An arginine on a short helix, with an aspartate close by on either side, marks the binding site on this MoaD/ThiS family protein from Ignisphaera. Next to this charged cluster lie strands bearing leucine and isoleucine side chains.

Target sequence: MPKILLMGSLRNIFGCAEISLDETKEMSFTELIRKLCAKDKRFEQIFEPNGAPRPGYLVLVDQVDVRIFDDMSKILVKSESVITIIPVVHGG

The binder is a nanobody (VHH) of 112 residues, starting from this sequence: EVQLVESGGGLVQAGGSLRLSCVASGITISDDIMAWYRQPPGNERDWVATIVGDQLLYADSVKGRFTVSRDNAKNTLYLQMNSLEPEDTATYYCWDRDRRIWGQGTLVTVSS

The predicted pose of the binder on its target:
């Protein structure tokens, strides 16, 4: 089952460091994010409606930043995949 | 003619140290989110480290052994690699996240 690792302040906001997803089939990153936001509105603070991470968050799929890709719908999330969400803060 | 150019790779024995440099030209990287990635032979690229302002972020596999830093006066990103292990063998790439620009890579080989 794919899982989400929550880093930093997100652990306090969500009350956990890890969320296991009940998905057995591979799907695109954008489809998975759509499903997450439908089940748990707290993810809307991290992601825009199109699945893109909002400013202030680094999101890695299997240790690769999703921003590397021009089209996030082509990012494949497998049953063993790990999605890491890291809040980042610019001073000021 | 925007470029990121990595250097400092080479052959090193396990337990050794290397310092990688990534010199930027044609852009100023001081305000950008910068990262190091590595691609082991025959494998896909893996995240190593990211620098965001004064935040330093590391993959678990390198935490405590590697240090990312930046020298704004030299427009250069660094990766200090200590306690190297054979599984650290890879081509190391510098990435400017804001601009989506990669360097050409520098090969690190760690022998047992």
């Amino acid at each position: 089952m794919p899982k989400i690792l929550l880093m930093g302040s997100l652990r306090n906001i969500f009350g956990c460091a890890e969320i296991s997803l009940d998905e057995t089939k591979e799907m695109s990153f954008t489809e998975l994010i759509r499903k997450l936001c439908a089940k748990d509105k707290r993810f809307e603070q991290i992601f825009e409606p199109n699945g893109a991470p909002r400013p202030g968050y680094l999101v890695l799929v299997d240790q690769v930043d999703v921003r590397i890709f021009d089209d996030m719908s082509k990012i494949l999330v497998k049953s063993e995949s790990v999605i890491t969400i890291i809040p980042v803060v610019h001073g000021g | 003619e925007v470029q990121l150019v990595e250097s400092g790779g080479g052959l090193v024995q396990a337990g050794g140290s290397l310092r990688l440099s990534c010199v930027a030209s044609g852009i100023t990287i001081s305000d950008d989110i910068m990262a190091w990635y590595r691609q082991p032979p025959g494998n896909e690229r893996d995240w190593v480290a990211t620098i965001v302002g004064d935040q330093l972020l590391y993959a678990d596999s390198v935490k405590g052994r590697f240090t990312v830093s930046r020298d704004n006066a030299k427009n250069t990103l660094y990766l200090q690699m200590n306690s190297l292990e054979p599984e650290d063998t890879a081509t190391y790439y510098c990435w400017d996240r804001d601009r989506r620009i990669w360097g050409q890579g520098t090969l690190v080989t760690v022998s047992s």

Numbering is sequential along each chain and follows no antibody scheme. All structures and binding outcomes here come from a model, and none has been measured.

At the start, the binder's CDR3 faces the target's Asp65, Arg67 and Asp70, while CDR2 lies against the target's Ile86 and Val88. The framework joins in, with Tyr37 and Trp102 on target Ile68, and Trp47 on target Leu60 and Gln63. Each step alters the incumbent, meaning the best design so far.

## Step 1: Positions 56 and 97

What happens with L56T in CDR2 and R97Y in CDR3? Predicted binding is greatly reduced, and the model finds no reliable pose. Binder Leu56 has no steady target contact, but Arg97 forms a salt bridge with target Asp65, packs against Leu58, and hydrogen-bonds through its backbone to Arg67. Tyrosine cannot keep the salt bridge, though the two changes cannot be judged separately.

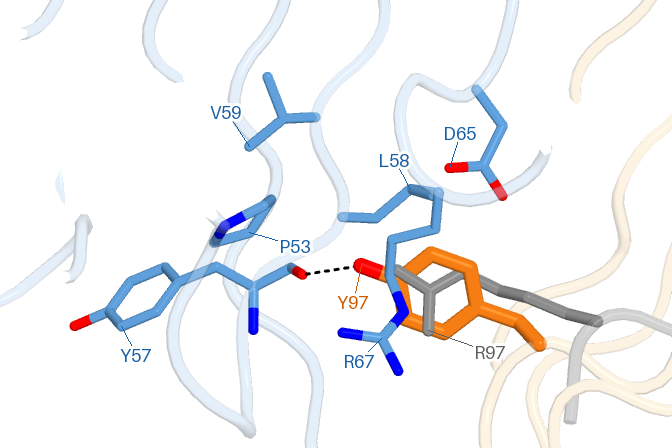
R97Y is shown with the old side chain in gray, the new one in orange, and target residues including Leu58, Asp65 and Arg67 in blue. Here and below, any dashes link polar atoms that lie close in one sampled model; the description keeps to bonds found in a majority of the models.

## Step 2: Positions 52 and 95

How do two new charges fare, V52R in CDR2 and W95D in CDR3? The variant ranks far lower and adopts a different pose. Binder Val52 packs against target Val88 and His90, whereas Arg52 meets Val89. Trp95 covers target Asp65, Arg67 and Ile68, whereas Asp95 makes a salt bridge to Arg67. The new ion pair apparently cannot make up for the lost packing.

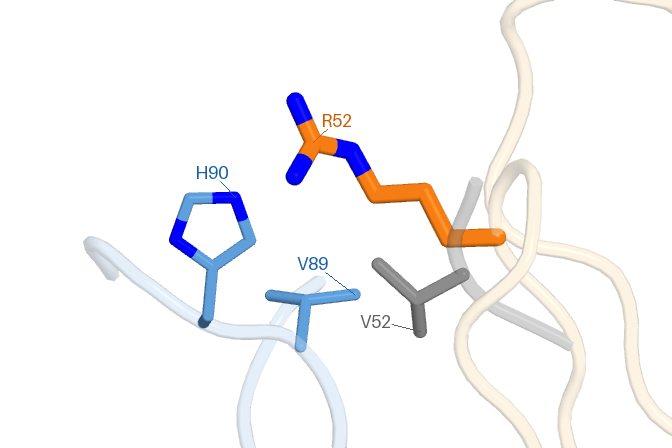
V52R is shown near target Val89 and His90, with the old binder laid onto the new pose.

## Step 3: Position 95

Can leucine stand in for tryptophan, with W95L alone? The modelled interface deteriorates sharply. Binder Leu95 only grazes target Ile68. Elsewhere, Tyr37 loses its packing on Ile68, and Arg97 loses both its contact with target Leu58 and its backbone hydrogen bond. The broad indole ring seems to support its neighbours as well as touching the target itself.

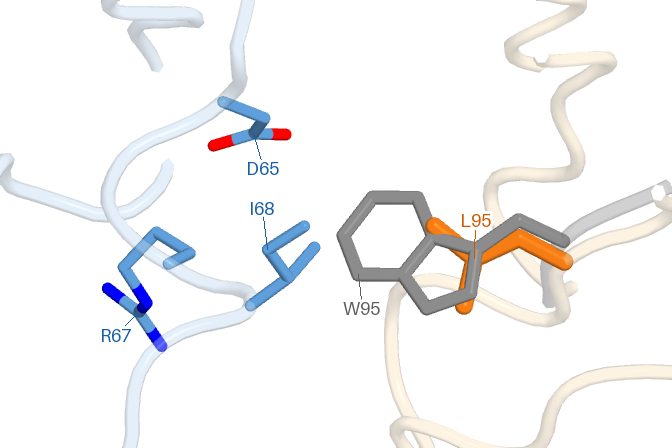
W95L is shown beside target Asp65, Arg67 and Ile68.

## Step 4: Positions 33 and 97

What follows from I33T in CDR1 together with R97S? Predicted binding is essentially unchanged, so the incumbent stays. Binder Ser97 hydrogen-bonds to target Asp65 in place of the salt bridge, and Thr33 packs on target Leu58, which Ile33 only brushes.

The pose shifts. Binder Val52 gains target Leu58 and Ile86 but leaves His90, and Trp95 gains a hydrogen bond to Asp65. Trp47 leaves target Leu60, and Gln55 leaves Val88. Gains and losses appear to balance, so the Arg97 salt bridge is dispensable in this setting.

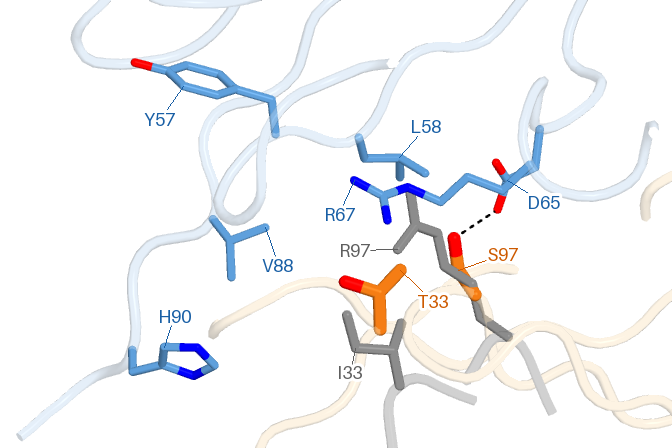
R97S and I33T are shown among target Leu58, Asp65, Arg67 and Val88.

## Step 5: Positions 53 and 97

What do two glutamates do, G53E in CDR2 and R97E? They are predicted to weaken binding severely, leaving no dependable pose. Binder Glu97 would bring a negative charge toward target Asp65. Gly53 makes no steady target contact, but replacing a glycine can restrict a loop's shape, so either change could contribute.

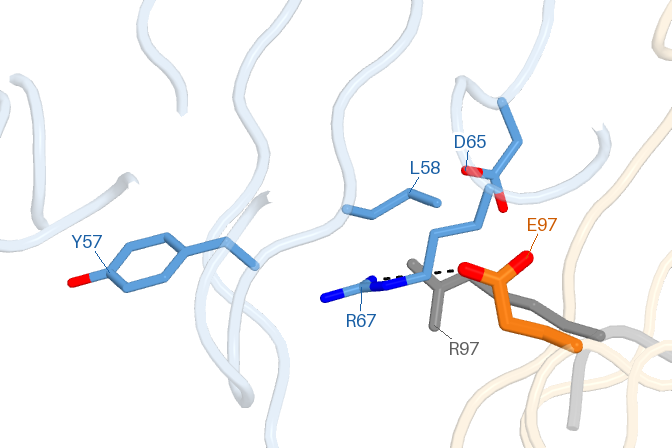
R97E is shown near target Leu58, Asp65 and Arg67.

## Step 6: Positions 57 and 97

Where does L57Y in CDR2, paired with R97K, leave the design? It ranks much lower, and the model cannot place it with confidence. Binder Leu57 packs on target Ile86, where a tyrosine ring may be too bulky. Lysine keeps the charge of Arg97 but has different reach and hydrogen-bonding geometry. Keeping that charge is not enough for this pair.

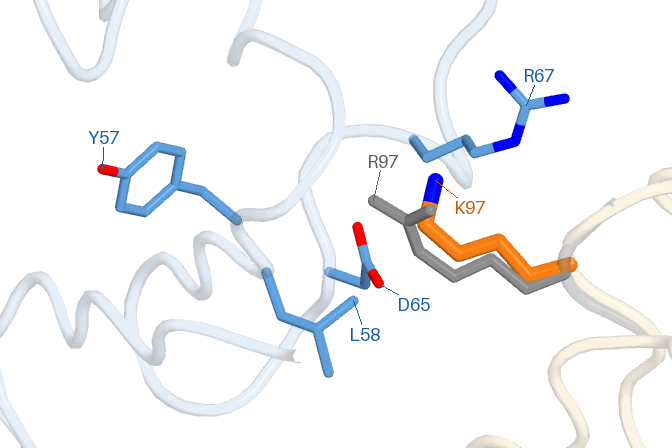
R97K is shown near target Asp65 and Arg67, with the variant laid onto the earlier design's pose.

## Step 7: Position 50

What comes of swapping a hydroxyl for a methyl, with T50V in CDR2? Predicted binding is sharply reduced, and no convincing pose remains. Binder Thr50 makes only slight contact with target Leu58, so the contacts do not explain this result. The hydroxyl may matter to the binder's own structure.

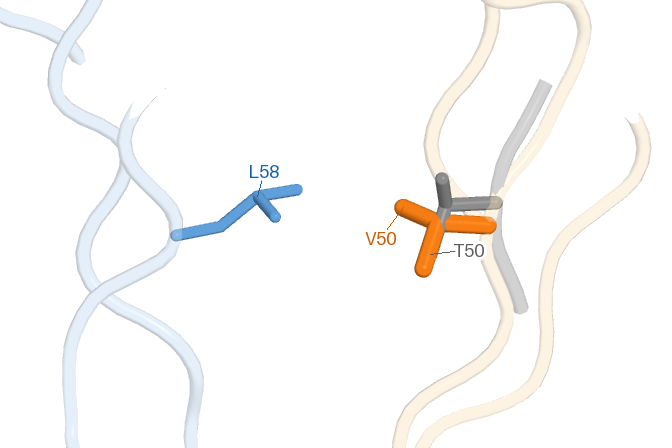
T50V is shown next to target Leu58.

## Step 8: Positions 52 and 100

How does V52I combine with R100Q in CDR3? The modelled interface deteriorates badly, with no trustworthy pose. Isoleucine adds bulk where binder Val52 meets target Val88 and His90. Glutamine removes the positive charge of Arg100 from beside target Arg67, but also gives up the salt bridge to target Asp70. This step alone cannot divide the blame.

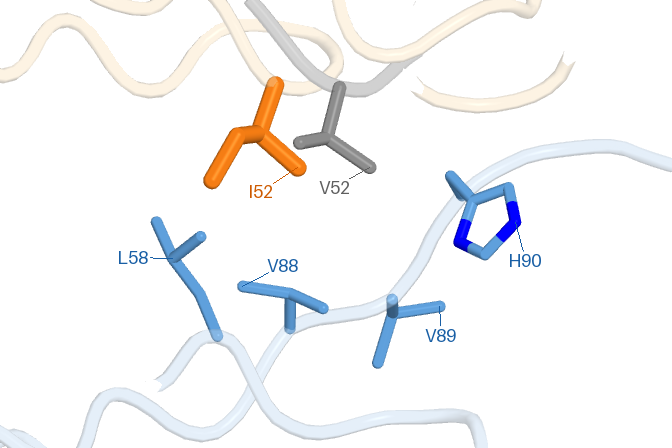
V52I is shown among target Leu58, Val88, Val89 and His90.

## Step 9: Positions 33 and 97

What about two branched hydrophobic residues, I33V and R97I? The design ranks far below the incumbent and has no reliable pose. Valine shortens a binder side chain that only brushes target Leu58 and His90. Ile97 offers target Asp65 neither a charge nor a side-chain hydrogen bond, which is a plausible cost, though not an isolated one.

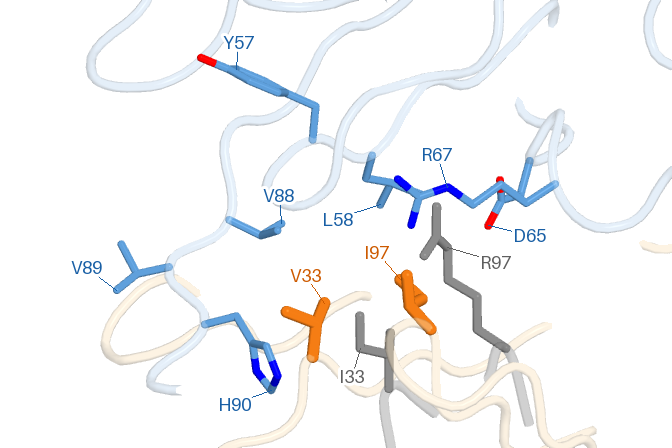
R97I and I33V are shown near target Leu58, Asp65, Arg67 and His90.

## Step 10: Positions 55 and 97

What is the effect of Q55I in CDR2 with R97M? Predicted binding is heavily reduced, and the pose becomes uncertain. Binder Gln55 packs on target Val88 and hydrogen-bonds to the backbone of Val89, a bond that an isoleucine side chain cannot make. Methionine resembles the long stem of Arg97 but lacks the charged tip that meets target Asp65. Both changes remove polar partners.

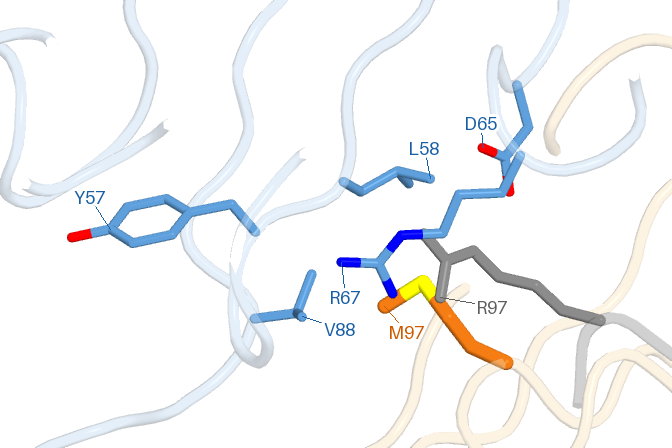
R97M is shown among target Leu58, Asp65, Arg67 and Val88.

## Step 11: Position 97

What does R97D do on its own? It is predicted to weaken binding greatly, and the model settles on no clear pose. An aspartate on the binder might pair with target Arg67, but it also replaces the salt bridge to Asp65 with a likely repulsion. Since serine is tolerated in step 4, the added negative charge looks more harmful than the loss of length.

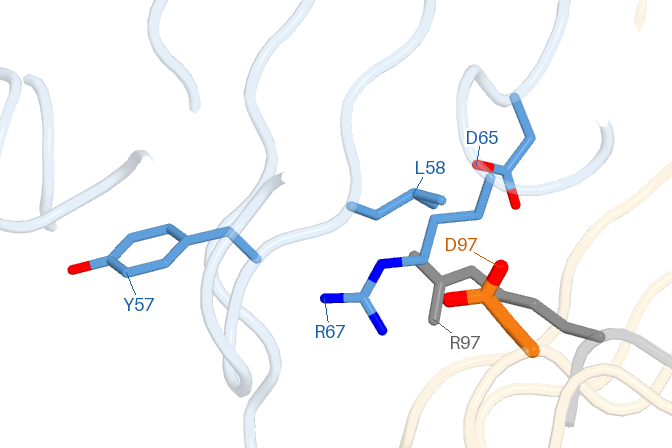
R97D is shown beside target Leu58, Asp65 and Arg67.

## Step 12: Position 52

How does V52I fare alone? It ranks lower, though by less than in step 8. Binder Ile52 keeps target Val88 but loses His90. Gln55 also loses its packing on Val88, and Asp98 loses its backbone hydrogen bond to target Arg67. One extra carbon seems enough to disturb the fit, and the steeper fall in step 8 suggests that R100Q adds harm of its own.

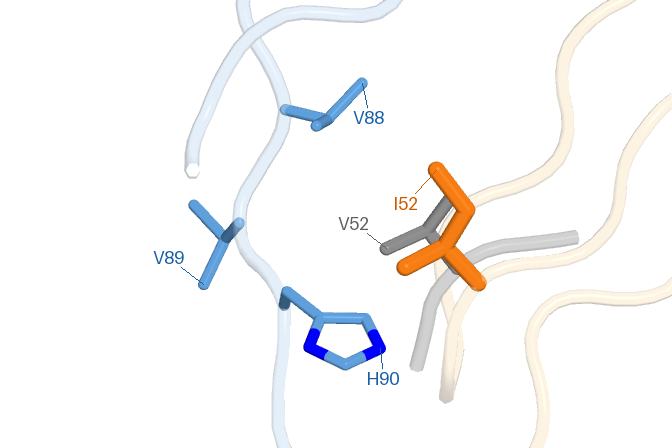
V52I is shown against target Val88, Val89 and His90.

## Step 13: Position 100

What happens when R100P puts a proline into CDR3? The modelled interface deteriorates severely, and no credible pose is found. The binder loses its salt bridge to target Asp70, as it would with glutamine. Proline also constrains the backbone, so loop shape may matter along with charge.

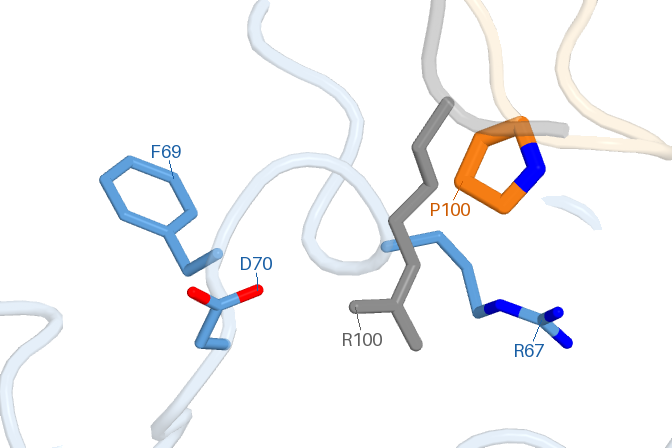
R100P is shown near target Arg67, Phe69 and Asp70.

## Step 14: Positions 57 and 95

How do the conservative changes L57I and W95F work together? The variant ranks far lower, without a dependable pose. Isoleucine moves the branch point of the binder side chain that meets target Ile86. Phenylalanine offers target Asp65, Arg67 and Ile68 a smaller ring with no hydrogen-bond donor. This fits a need for tryptophan, as in step 3, but Ile57 may share responsibility.

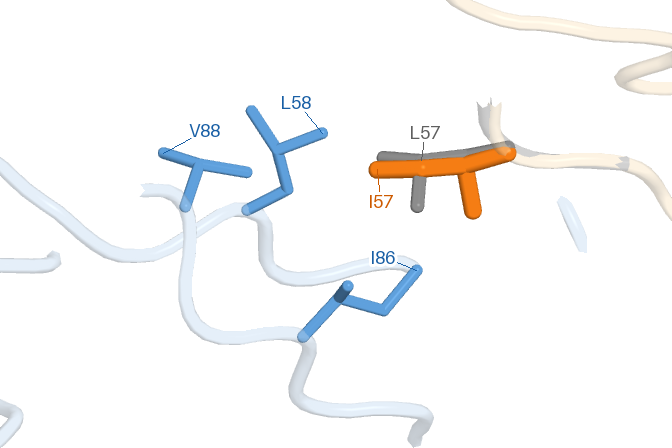
L57I is shown near target Leu58, Ile86 and Val88, with the variant laid onto the earlier design's pose.

## Step 15: Positions 50 and 97

What do two serines bring, T50S and R97S? Predicted binding is improved, and this design becomes the incumbent. Binder Ser50 keeps a hydroxyl and, like threonine, only brushes target Leu58. Ser97 hydrogen-bonds to both Asp65 and Arg67 of the target, without placing a positive charge beside that arginine.

Binder Ile33 gains packing on target Val88, and Val52 gains Leu58 and Ile86. Val52 leaves His90, Trp47 leaves Leu60, and Gln55 leaves Val88. Much of this repeats step 4, suggesting that Ser97 drives the rearrangement. Neither serine is tested alone, however, so the credit belongs to the pair.

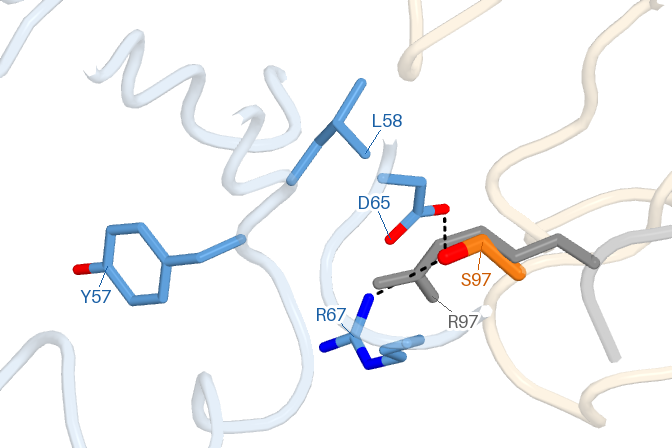
R97S is shown among target Tyr57, Leu58, Asp65 and Arg67.

## Step 16: Position 57

What does the shorter side chain of L57V do? It is predicted to strengthen binding, and it joins both serines in the new incumbent. Binder Val57 still packs on target Ile86, and Trp47 regains its contact with target Leu60. A smaller residue may let this face settle more snugly, which is consistent with the poor showing of the pairs containing Tyr57 or Ile57 on the binder.

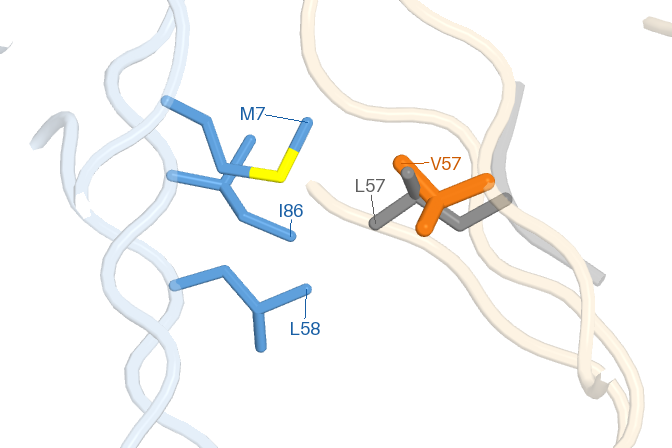
L57V is shown beside target Met7, Leu58 and Ile86.

## Step 17: Position 52

What does an aromatic ring contribute, with V52Y? Predicted binding is drastically reduced, and the model gives no reliable pose. In the incumbent, binder Val52 sits among target Leu58, Ile86 and Val88. Tyrosine is probably too large for that space, and every larger residue tried here accompanies a lower rank.

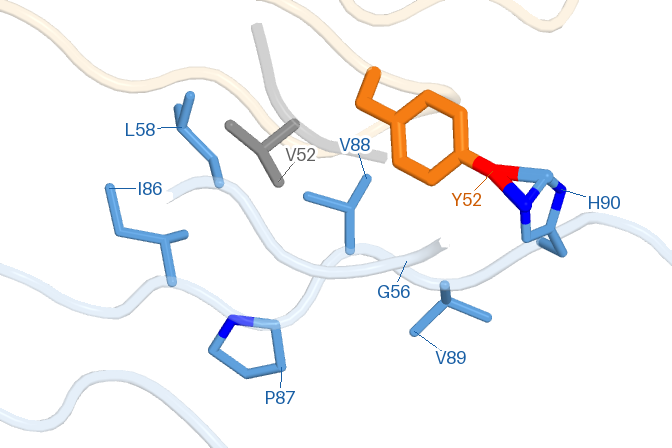
V52Y is shown among target Leu58, Ile86, Val88 and His90.

## Step 18: Positions 50 and 55

What results from restoring threonine with S50T while adding Q55E? The design ranks much lower, and its pose is uncertain. Binder Ser50 only grazes target Leu58, and Gln55 now lies lightly against target Met7, Gly8, Ile86 and Pro87. Glutamate would put a charge by this largely nonpolar patch. Thr50 is tolerated in the starting design, which casts suspicion on Glu55, but these faint contacts do not settle the cause.

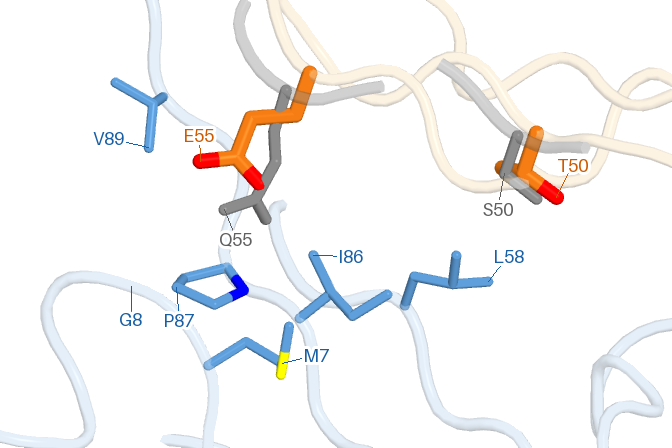
Q55E and S50T are shown near target Met7, Gly8, Leu58, Ile86 and Pro87.

## What the target favors

The best design overall comes from step 16 and carries T50S, L57V and R97S. It ranks higher than the start, and its interface is predicted with confidence.

Final sequence: EVQLVESGGGLVQAGGSLRLSCVASGITISDDIMAWYRQPPGNERDWVASIVGDQLVYADSVKGRFTVSRDNAKNTLYLQMNSLEPEDTATYYCWDSDRRIWGQGTLVTVSS

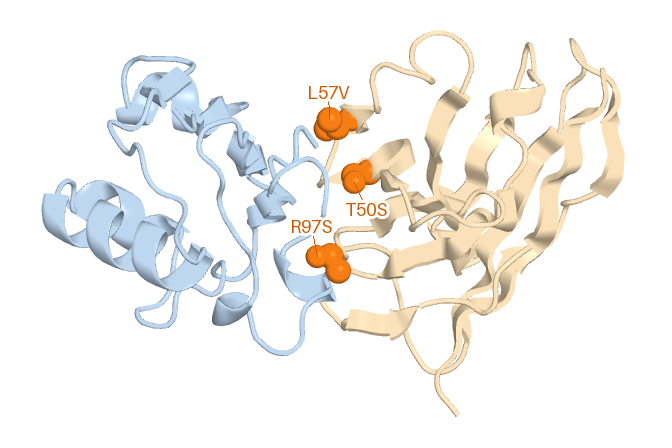
The whole final complex is shown with the target in pale blue, the binder in pale orange, and side chains that differ from the start as orange spheres.

At the target's charged cluster, the predictions favor three complementary binder residues. Trp95 packs on Arg67 and Ile68 and hydrogen-bonds to Asp65. Ser97, small and neutral, hydrogen-bonds to Asp65 and Arg67. Arg100 forms a salt bridge with Asp70 and hydrogen-bonds to the backbone of Arg67 and Phe69.

On the target's hydrophobic face, they favor compact aliphatic side chains: binder Val52 against Leu58, Ile86 and Val88, Val57 against Ile86, and Ile33 against Tyr57, Leu58 and Val88. Binder position 50 does best with a small hydroxyl-bearing residue. The framework aromatics remain in contact, Tyr37 and Trp102 on target Ile68 and Trp47 on Leu60 and Gln63, though no step tests them.

The predictions argue against shrinking binder Trp95, enlarging Val52, replacing Arg100, or putting valine at position 50 or aspartate at 97. On the weaker evidence of paired changes, they also disfavor glutamate or hydrophobic residues at 97, a ring at 57, and a negative charge at 55.